User: I have a minibinder designed against the bacterial chemotaxis protein CheW.

The target is: MSVAAITETTQYLTFKLATEVFALDITKVREVLDFTAVTKVPRTPDFMRGVINLRGSVVPVVDMRLKFNMSRTEQTVNTCIIITEINLDGDKVVLGALADSVQEVIDLEPGQIEPAPRIGTRLNTEFIKGMGKRDDQFIIILEIDRIFSTEELIEVHEAKATAA

The starting design is: SNALELTLEEFLQFMFIFRFMLMGFMMELERLEESGEATLESYMRAFEEFLEGFEEYVEEFEKFVRELRNQ

Computed backbone of the complex, before any changes:
Amino acid sequence: MSVAAITETTQYLTFKLATEVFALDITKVREVLDFTAVTKVPRTPDFMRGVINLRGSVVPVVDMRLKFNMSRTEQTVNTCIIITEINLDGDKVVLGALADSVQEVIDLEPGQIEPAPRIGTRLNTEFIKGMGKRDDQFIIILEIDRIFSTEELIEVHEAKATAA
Amino acid sequence: SNALELTLEEFLQFMFIFRFMLMGFMMELERLEESGEATLESYMRAFEEFLEGFEEYVEEFEKFVRELRNQ
Repeated sequence: MSVAAITETTQYLTFKLATEVFALDITKVREVLDFTAVTKVPRTPDFMRGVINLRGSVVPVVDMRLKFNMSRTEQTVNTCIIITEINLDGDKVVLGALADSVQEVIDLEPGQIEPAPRIGTRLNTEFIKGMGKRDDQFIIILEIDRIFSTEELIEVHEAKATAA
Repeated sequence: SNALELTLEEFLQFMFIFRFMLMGFMMELERLEESGEATLESYMRAFEEFLEGFEEYVEEFEKFVRELRNQ
């Protein structure tokens, strides 16, 4: 039996999507790569940019800006792919997350992380582990394991139907 | 025999990427229901398009894996 990682995780890798600062649990991050061209995979959602070869592994690369309803990521000298290991329905898999830039590793205690607001957020709160704050900047801490579940597609449709 | 054998890691990544294709298919089915276009014909067309995409994916994945092993 494993102990839940949140009580022992104090470090996060911060990165930018447009003007927003996001963060991932550093223990989920394998490495950060400079942007490289991807091979398209047919009939996937728009945020699925394609796949890359990472030392013999075929790794899907997702556009996090598109996943969060921002404009498509534009390549710059700072554009990078954050290689993550995630648990998806009991399987350990590897995913590349496209980001505008990677910033730094920061320390946050659990008490420095507040719940995401329930209203007014652009993101499904199920993807958000919490909100941190540093230097008057809010940091959106993501739960990467939940972002690509099929349950999130069903939940989004239900919310749209009730919002009319 | 020249069949491509996948390692466990390769298979897990194959299935992970396949889930994105399933998401795309599920989204199309939901779109058809929401738009009032859900008929036997439209479901069959969506399924056929999904199968065509899957065949293309299998071919591209196999080619990609073979290229990696030949480096």

How does it sit?

Model: Every structure and outcome here is predicted rather than measured. On the binder's first helix, Phe16, Ile17 and Phe20 cover a hydrophobic surface around CheW's Pro60. Binder Gln13 hydrogen-bonds to the backbone of target Val58 and Val94, and binder Arg19 forms a salt bridge with target Asp89. From the second helix, Tyr57 meets CheW's Val41, while Phe61 and Phe64 meet its Val58. This design is the current lead.

User: Does Phe20Glu improve binding over the current lead?

Model: No, predicted binding declines sharply. Binder Phe20 nestles among target Thr44, Phe47, Met48, Pro60, Val62 and Phe148. The variant has no reliable modelled placement, probably because this greasy pocket cannot compensate for burying a charge.

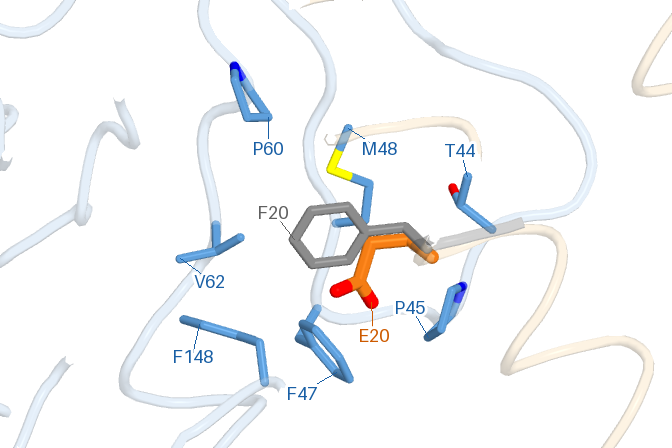
Phe20Glu is laid onto the lead's pose, with the old side chain gray, the new one orange, and target residues including Phe47, Met48 and Phe148 blue. Each close-up shows one of several predicted models, with close polar atoms joined by dashes; only those that persist from model to model count as bonds in the text.

User: Would Phe20Tyr+Gly53Val disrupt binding?

Model: Yes, binding is predicted to weaken. Tyrosine adds a hydroxyl to the pocket-filling ring, and valine adds bulk where the binder's second helix grazes target Pro42 and Arg43. The new contacts are uncertain, and either replacement could be responsible.

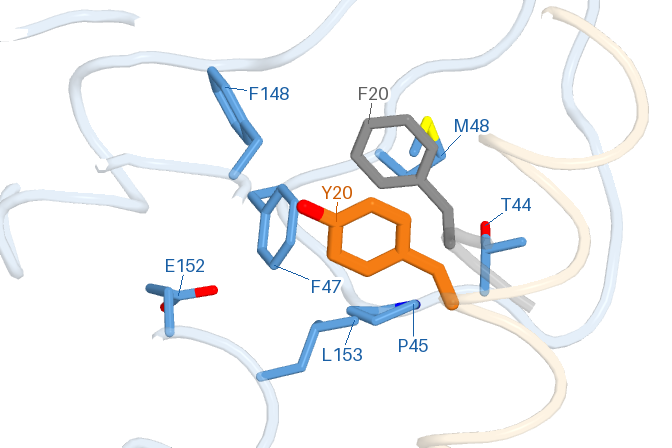
Phe20Tyr is shown with target residues including Phe47, Met48 and Phe148.

User: Does Ile17Met leave binding better or worse?

Model: Worse, by prediction. Binder Ile17 fits against target Val41, Met48, Val51 and Pro60, whereas the methionine variant cannot be placed with confidence. Both side chains are hydrophobic, so isoleucine's compact, branched shape may be what matters.

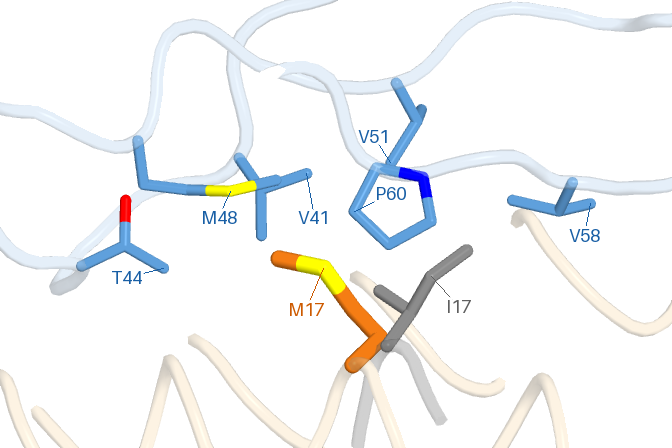
Ile17Met appears among target Val41, Met48, Val51 and Pro60.

User: Arg19Val+Phe20Tyr: good idea or bad idea?

Model: Bad idea; predicted binding drops steeply. Binder Arg19 lies against target Leu88 and pairs with Asp89. Valine cannot make that salt bridge, which may compound the cost of a hydroxyl in the neighbouring pocket, but no dependable pose emerges to confirm this.

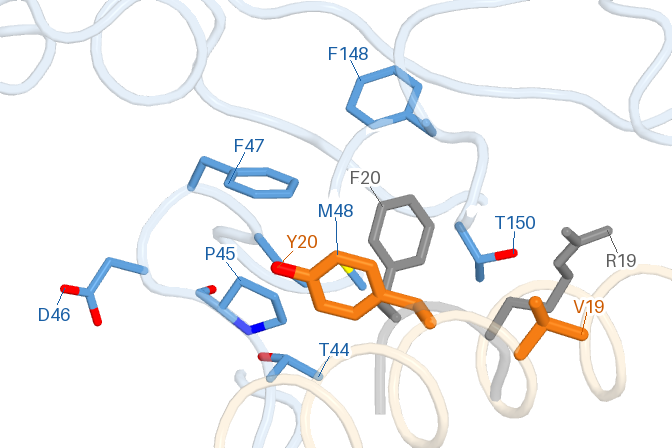
Arg19Val+Phe20Tyr is overlaid on the lead's pose, near target Phe47, Phe148 and Thr150.

User: Does Phe16Met compromise binding?

Model: Yes, modelled binding suffers. Binder Phe16 rests on CheW's strands at Pro60, Ile86, Leu88, Val93 and Leu95. Methionine's contacts are unresolved, but a thin, flexible chain plausibly covers this broad patch less well than a ring.

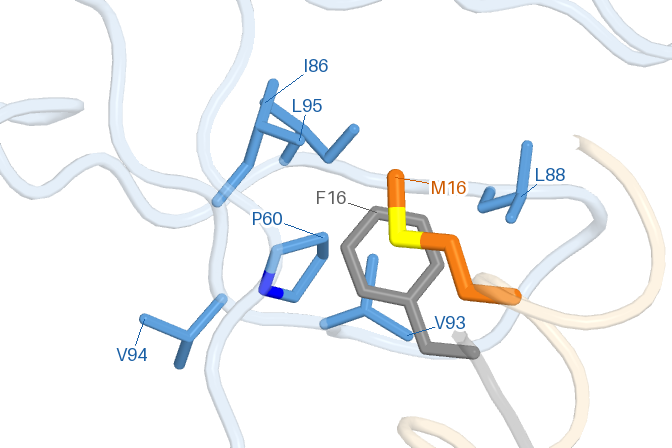
Phe16Met faces target Pro60, Ile86, Leu88, Val93 and Leu95.

User: I'm thinking about Phe16Tyr+Met23Tyr. Worth it?

Model: Probably not; binding is predicted to fall. Binder position 16 gains a polar group over those nonpolar strands, while a rigid ring replaces the pliable Met23 beside target Pro45, Phe47 and Leu153. Either could fit poorly, and the variant's placement is unclear.

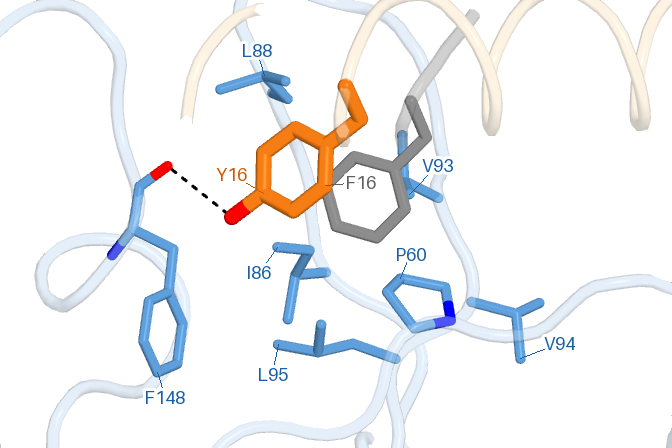
Phe16Tyr is drawn with target Pro60, Leu88, Leu95 and Phe148.

User: Does Phe20Tyr+Glu34Asn improve on the current lead?

Model: No, computed binding declines, with no trustworthy pose. Asparagine lacks the charge that pairs binder Glu34 with target Lys160. All three variants containing Tyr20 fare worse, which casts suspicion on the hydroxyl, although none isolates it.

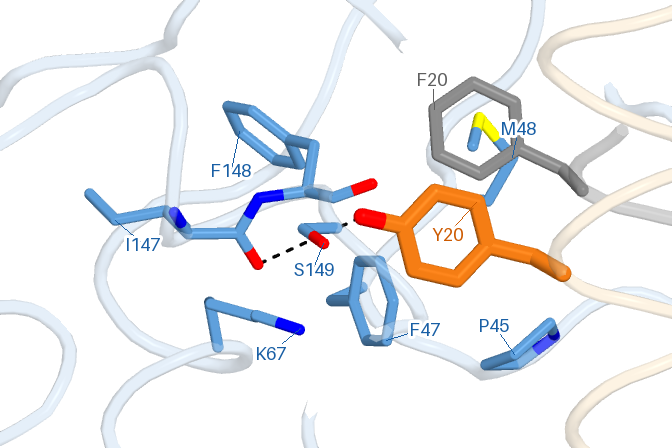
Phe20Tyr is seen beside target Pro45, Phe47, Met48 and Phe148.

User: Would Phe64Leu disrupt binding?

Model: No, it enhances predicted binding. On the binder's second helix, Phe64 touches target Val51 and Val58, and leucine keeps only Val58. Elsewhere, however, binder Glu49 now leans on target Arg43, and binder Glu60 on target Thr39. The smaller side chain may let the helix settle more comfortably. This variant becomes the current lead.

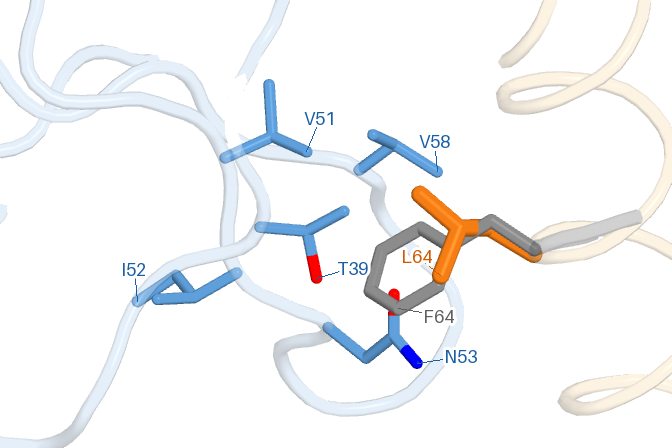
Phe64Leu is shown near target Val51, Asn53 and Val58.

User: Is binding better or worse with Leu68Lys?

Model: Neither; predicted binding looks about equal. Near the binder's C-terminus, Leu68 lies along target Asn53, Gly56 and Ser57, while lysine retains just Gly56. The lost contacts at this polar edge seem to matter little. The lead keeps leucine.

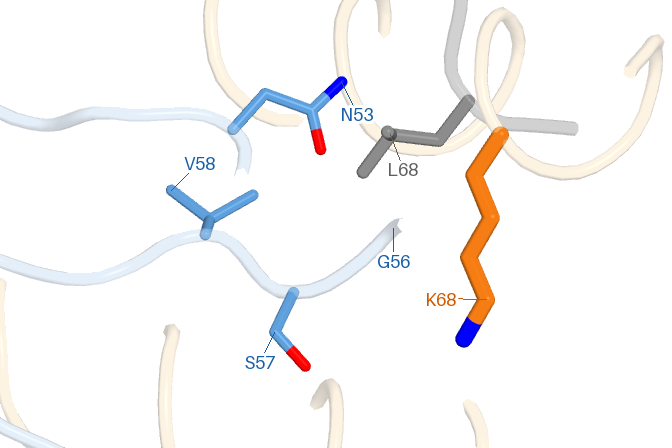
Leu68Lys appears beside target Asn53, Gly56, Ser57 and Val58.

User: Is Phe20Leu a good or bad idea?

Model: A bad one; modelled binding drops a long way. Leucine still reaches target Pro60 and Phe148 but gives up Thr44, Phe47, Met48 and Val62, and binder Ile17 loses target Val41. Being hydrophobic is apparently not enough here: the pocket seems to need the ring's size and shape.

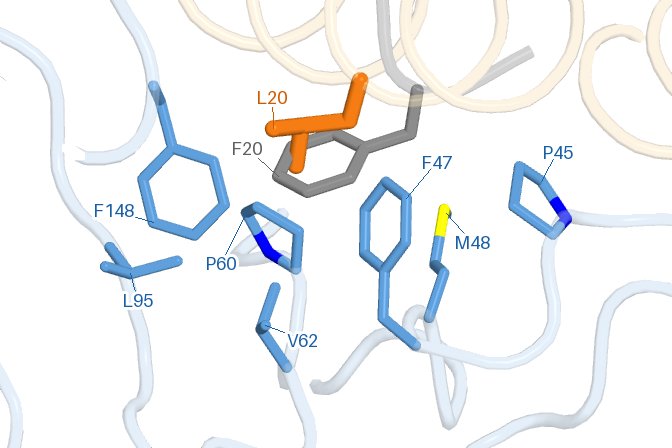
Phe20Leu is drawn among target Phe47, Met48, Pro60, Val62 and Phe148.

User: Does Leu8Arg compromise binding relative to the current lead?

Model: No, it is a predicted improvement. Leu8, early in the binder's first helix, has no consistent partner on CheW. Arginine forms a salt bridge with target Asp91, so its length and positive charge likely put an idle position to use. Arg8 joins Leu64 in the current lead.

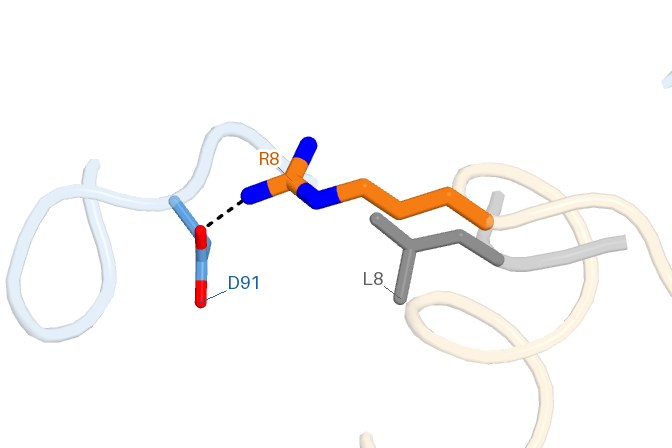
Leu8Arg is shown with target Asp91.

User: What about Phe20Arg+Leu64His? Worth it?

Model: Probably not; binding is expected to fall heavily, and the complex cannot be modelled reliably. Arginine brings charge to the hydrophobic pocket, while histidine puts a more polar group where binder Leu64 meets target Val58. The earlier results at position 20 make arginine the likelier culprit, but both may contribute.

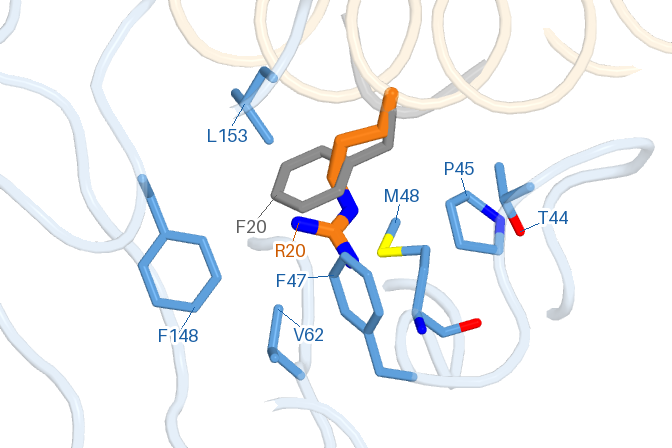
Phe20Arg is superimposed on the lead's pose, amid target Phe47, Met48, Phe148 and Leu153.

User: Does Tyr57Lys improve binding?

Model: No, predicted binding declines greatly. Lysine still touches target Val41 from the second helix, as tyrosine does. Yet binder Ile17 loses that same valine, and binder Phe16 and Arg19 both lose target Leu153. The ring may therefore support the seating of the wider interface.

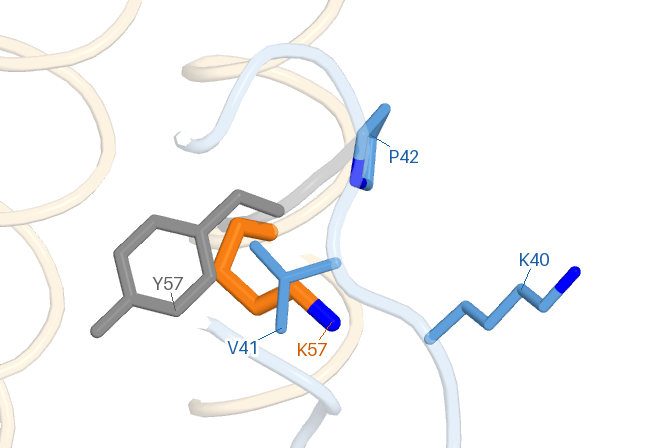
Tyr57Lys appears next to target Lys40, Val41 and Pro42.

User: Would Leu64Ile disrupt binding?

Model: No, computed binding looks undisturbed. Isoleucine keeps leucine's contact with target Val58 and adds Asn53, to no evident benefit. Either medium-sized aliphatic side chain seems to suit this spot, and Leu64 stays.

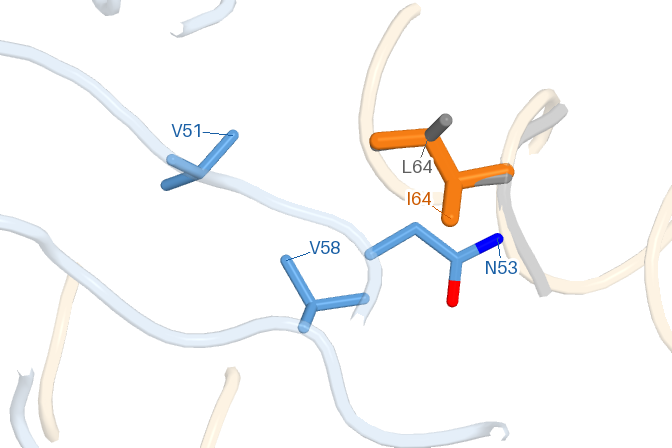
Leu64Ile is seen with target Val51, Asn53 and Val58.

User: Does Met26Arg+Glu60Ile leave binding better or worse?

Model: Better, the predictions say. Met26, on the binder's first helix, makes no lasting target contact. Arginine stretches along CheW's loop at Ile154, Glu155 and Val156, hydrogen-bonding to the backbone of the first two. Meanwhile, binder position 60 goes from resting on target Thr39 to merely brushing Thr39, Lys40 and Pro42. Arginine's new bonds are a plausible explanation, but neither replacement is tried alone. Both enter the current lead.

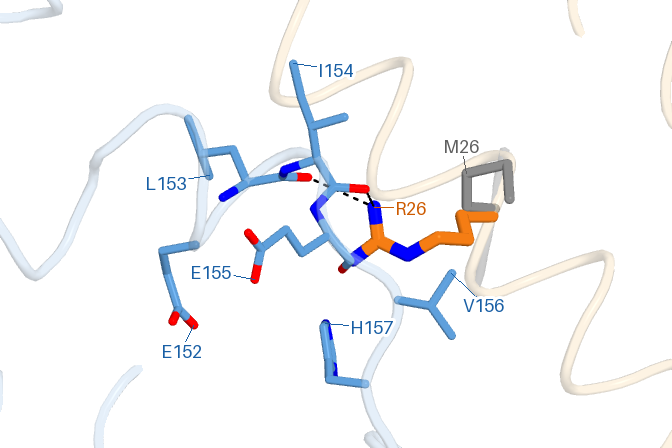
Met26Arg is drawn alongside target Ile154, Glu155 and Val156.

User: Gly24Phe+Phe61Tyr: good or bad for binding?

Model: Neither, really; predicted binding holds steady. Binder Phe24 lies against target Arg43, Thr44 and Pro45, which glycine hardly reaches, but binder Met21 loses its contact with that threonine, perhaps offsetting the gain. Binder Tyr61 meets target Val58 just as phenylalanine does. Neither replacement is kept.

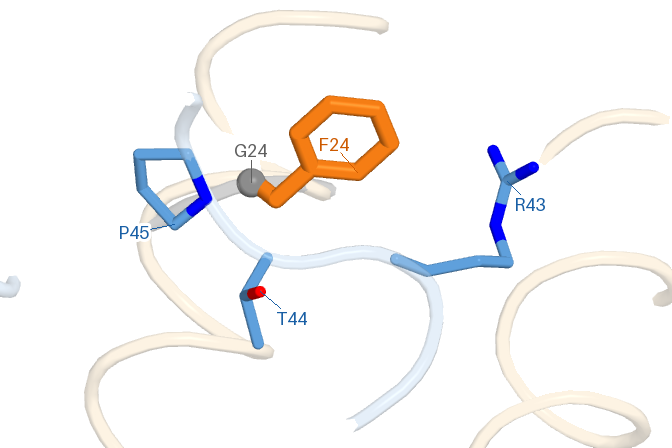
Gly24Phe faces target Arg43, Thr44 and Pro45.

User: Does Glu30Leu compromise binding?

Model: No, it matches the current lead in predicted binding. Binder Glu30 only skims target Val156 and His157, and leucine makes firmer contact with the histidine. However, binder Phe16 loses target Phe148 and binder Arg19 loses target Ile154, so the changes may cancel. Glu30 remains.

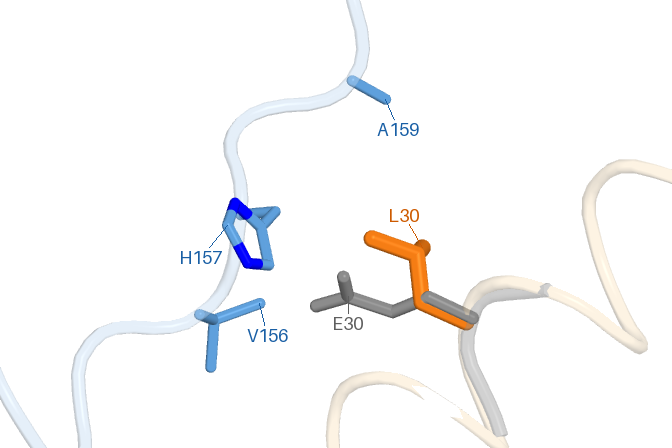
Glu30Leu is shown near target Val156, His157 and Ala159.

User: Which design comes out best overall?

Model: The one carrying Leu8Arg+Met26Arg+Glu60Ile+Phe64Leu. It is predicted to bind far better than the start, with a confidently modelled interface.

Its sequence is: SNALELTREEFLQFMFIFRFMLMGFRMELERLEESGEATLESYMRAFEEFLEGFEEYVEIFEKLVRELRNQ

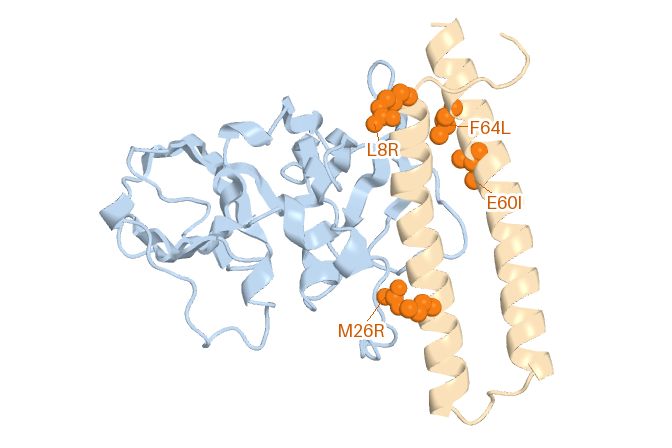
The whole final complex has CheW in pale blue and the binder in pale orange, with Leu8Arg+Met26Arg+Glu60Ile+Phe64Leu as orange spheres.

User: So what does CheW want from a binder?

Model: The predictions favor a closely fitted hydrophobic centre on the binder's first helix: Phe20 in the pocket lined by target Phe47, Met48 and Phe148, Phe16 across the strands, and a branched Ile17 beside them. On the second helix they favor tyrosine over lysine at 57, and leucine or isoleucine over phenylalanine at 64.

Around that centre, they favor long polar side chains with partners in reach. Binder Arg8 and Arg19 pair with target Asp91 and Asp89, while binder Gln13 and Arg26 bond to CheW's backbone. Of these, only Arg8 has its benefit shown separately.

They argue against placing a charge or a smaller side chain at binder position 20, or methionine at 16 or 17. Tyrosine at 16 or 20 is suspect too, though seen only in combinations. Extra packing at 24 or 30 brings no predicted gain in these variants, so a new contact is best weighed against what the rest of the interface loses.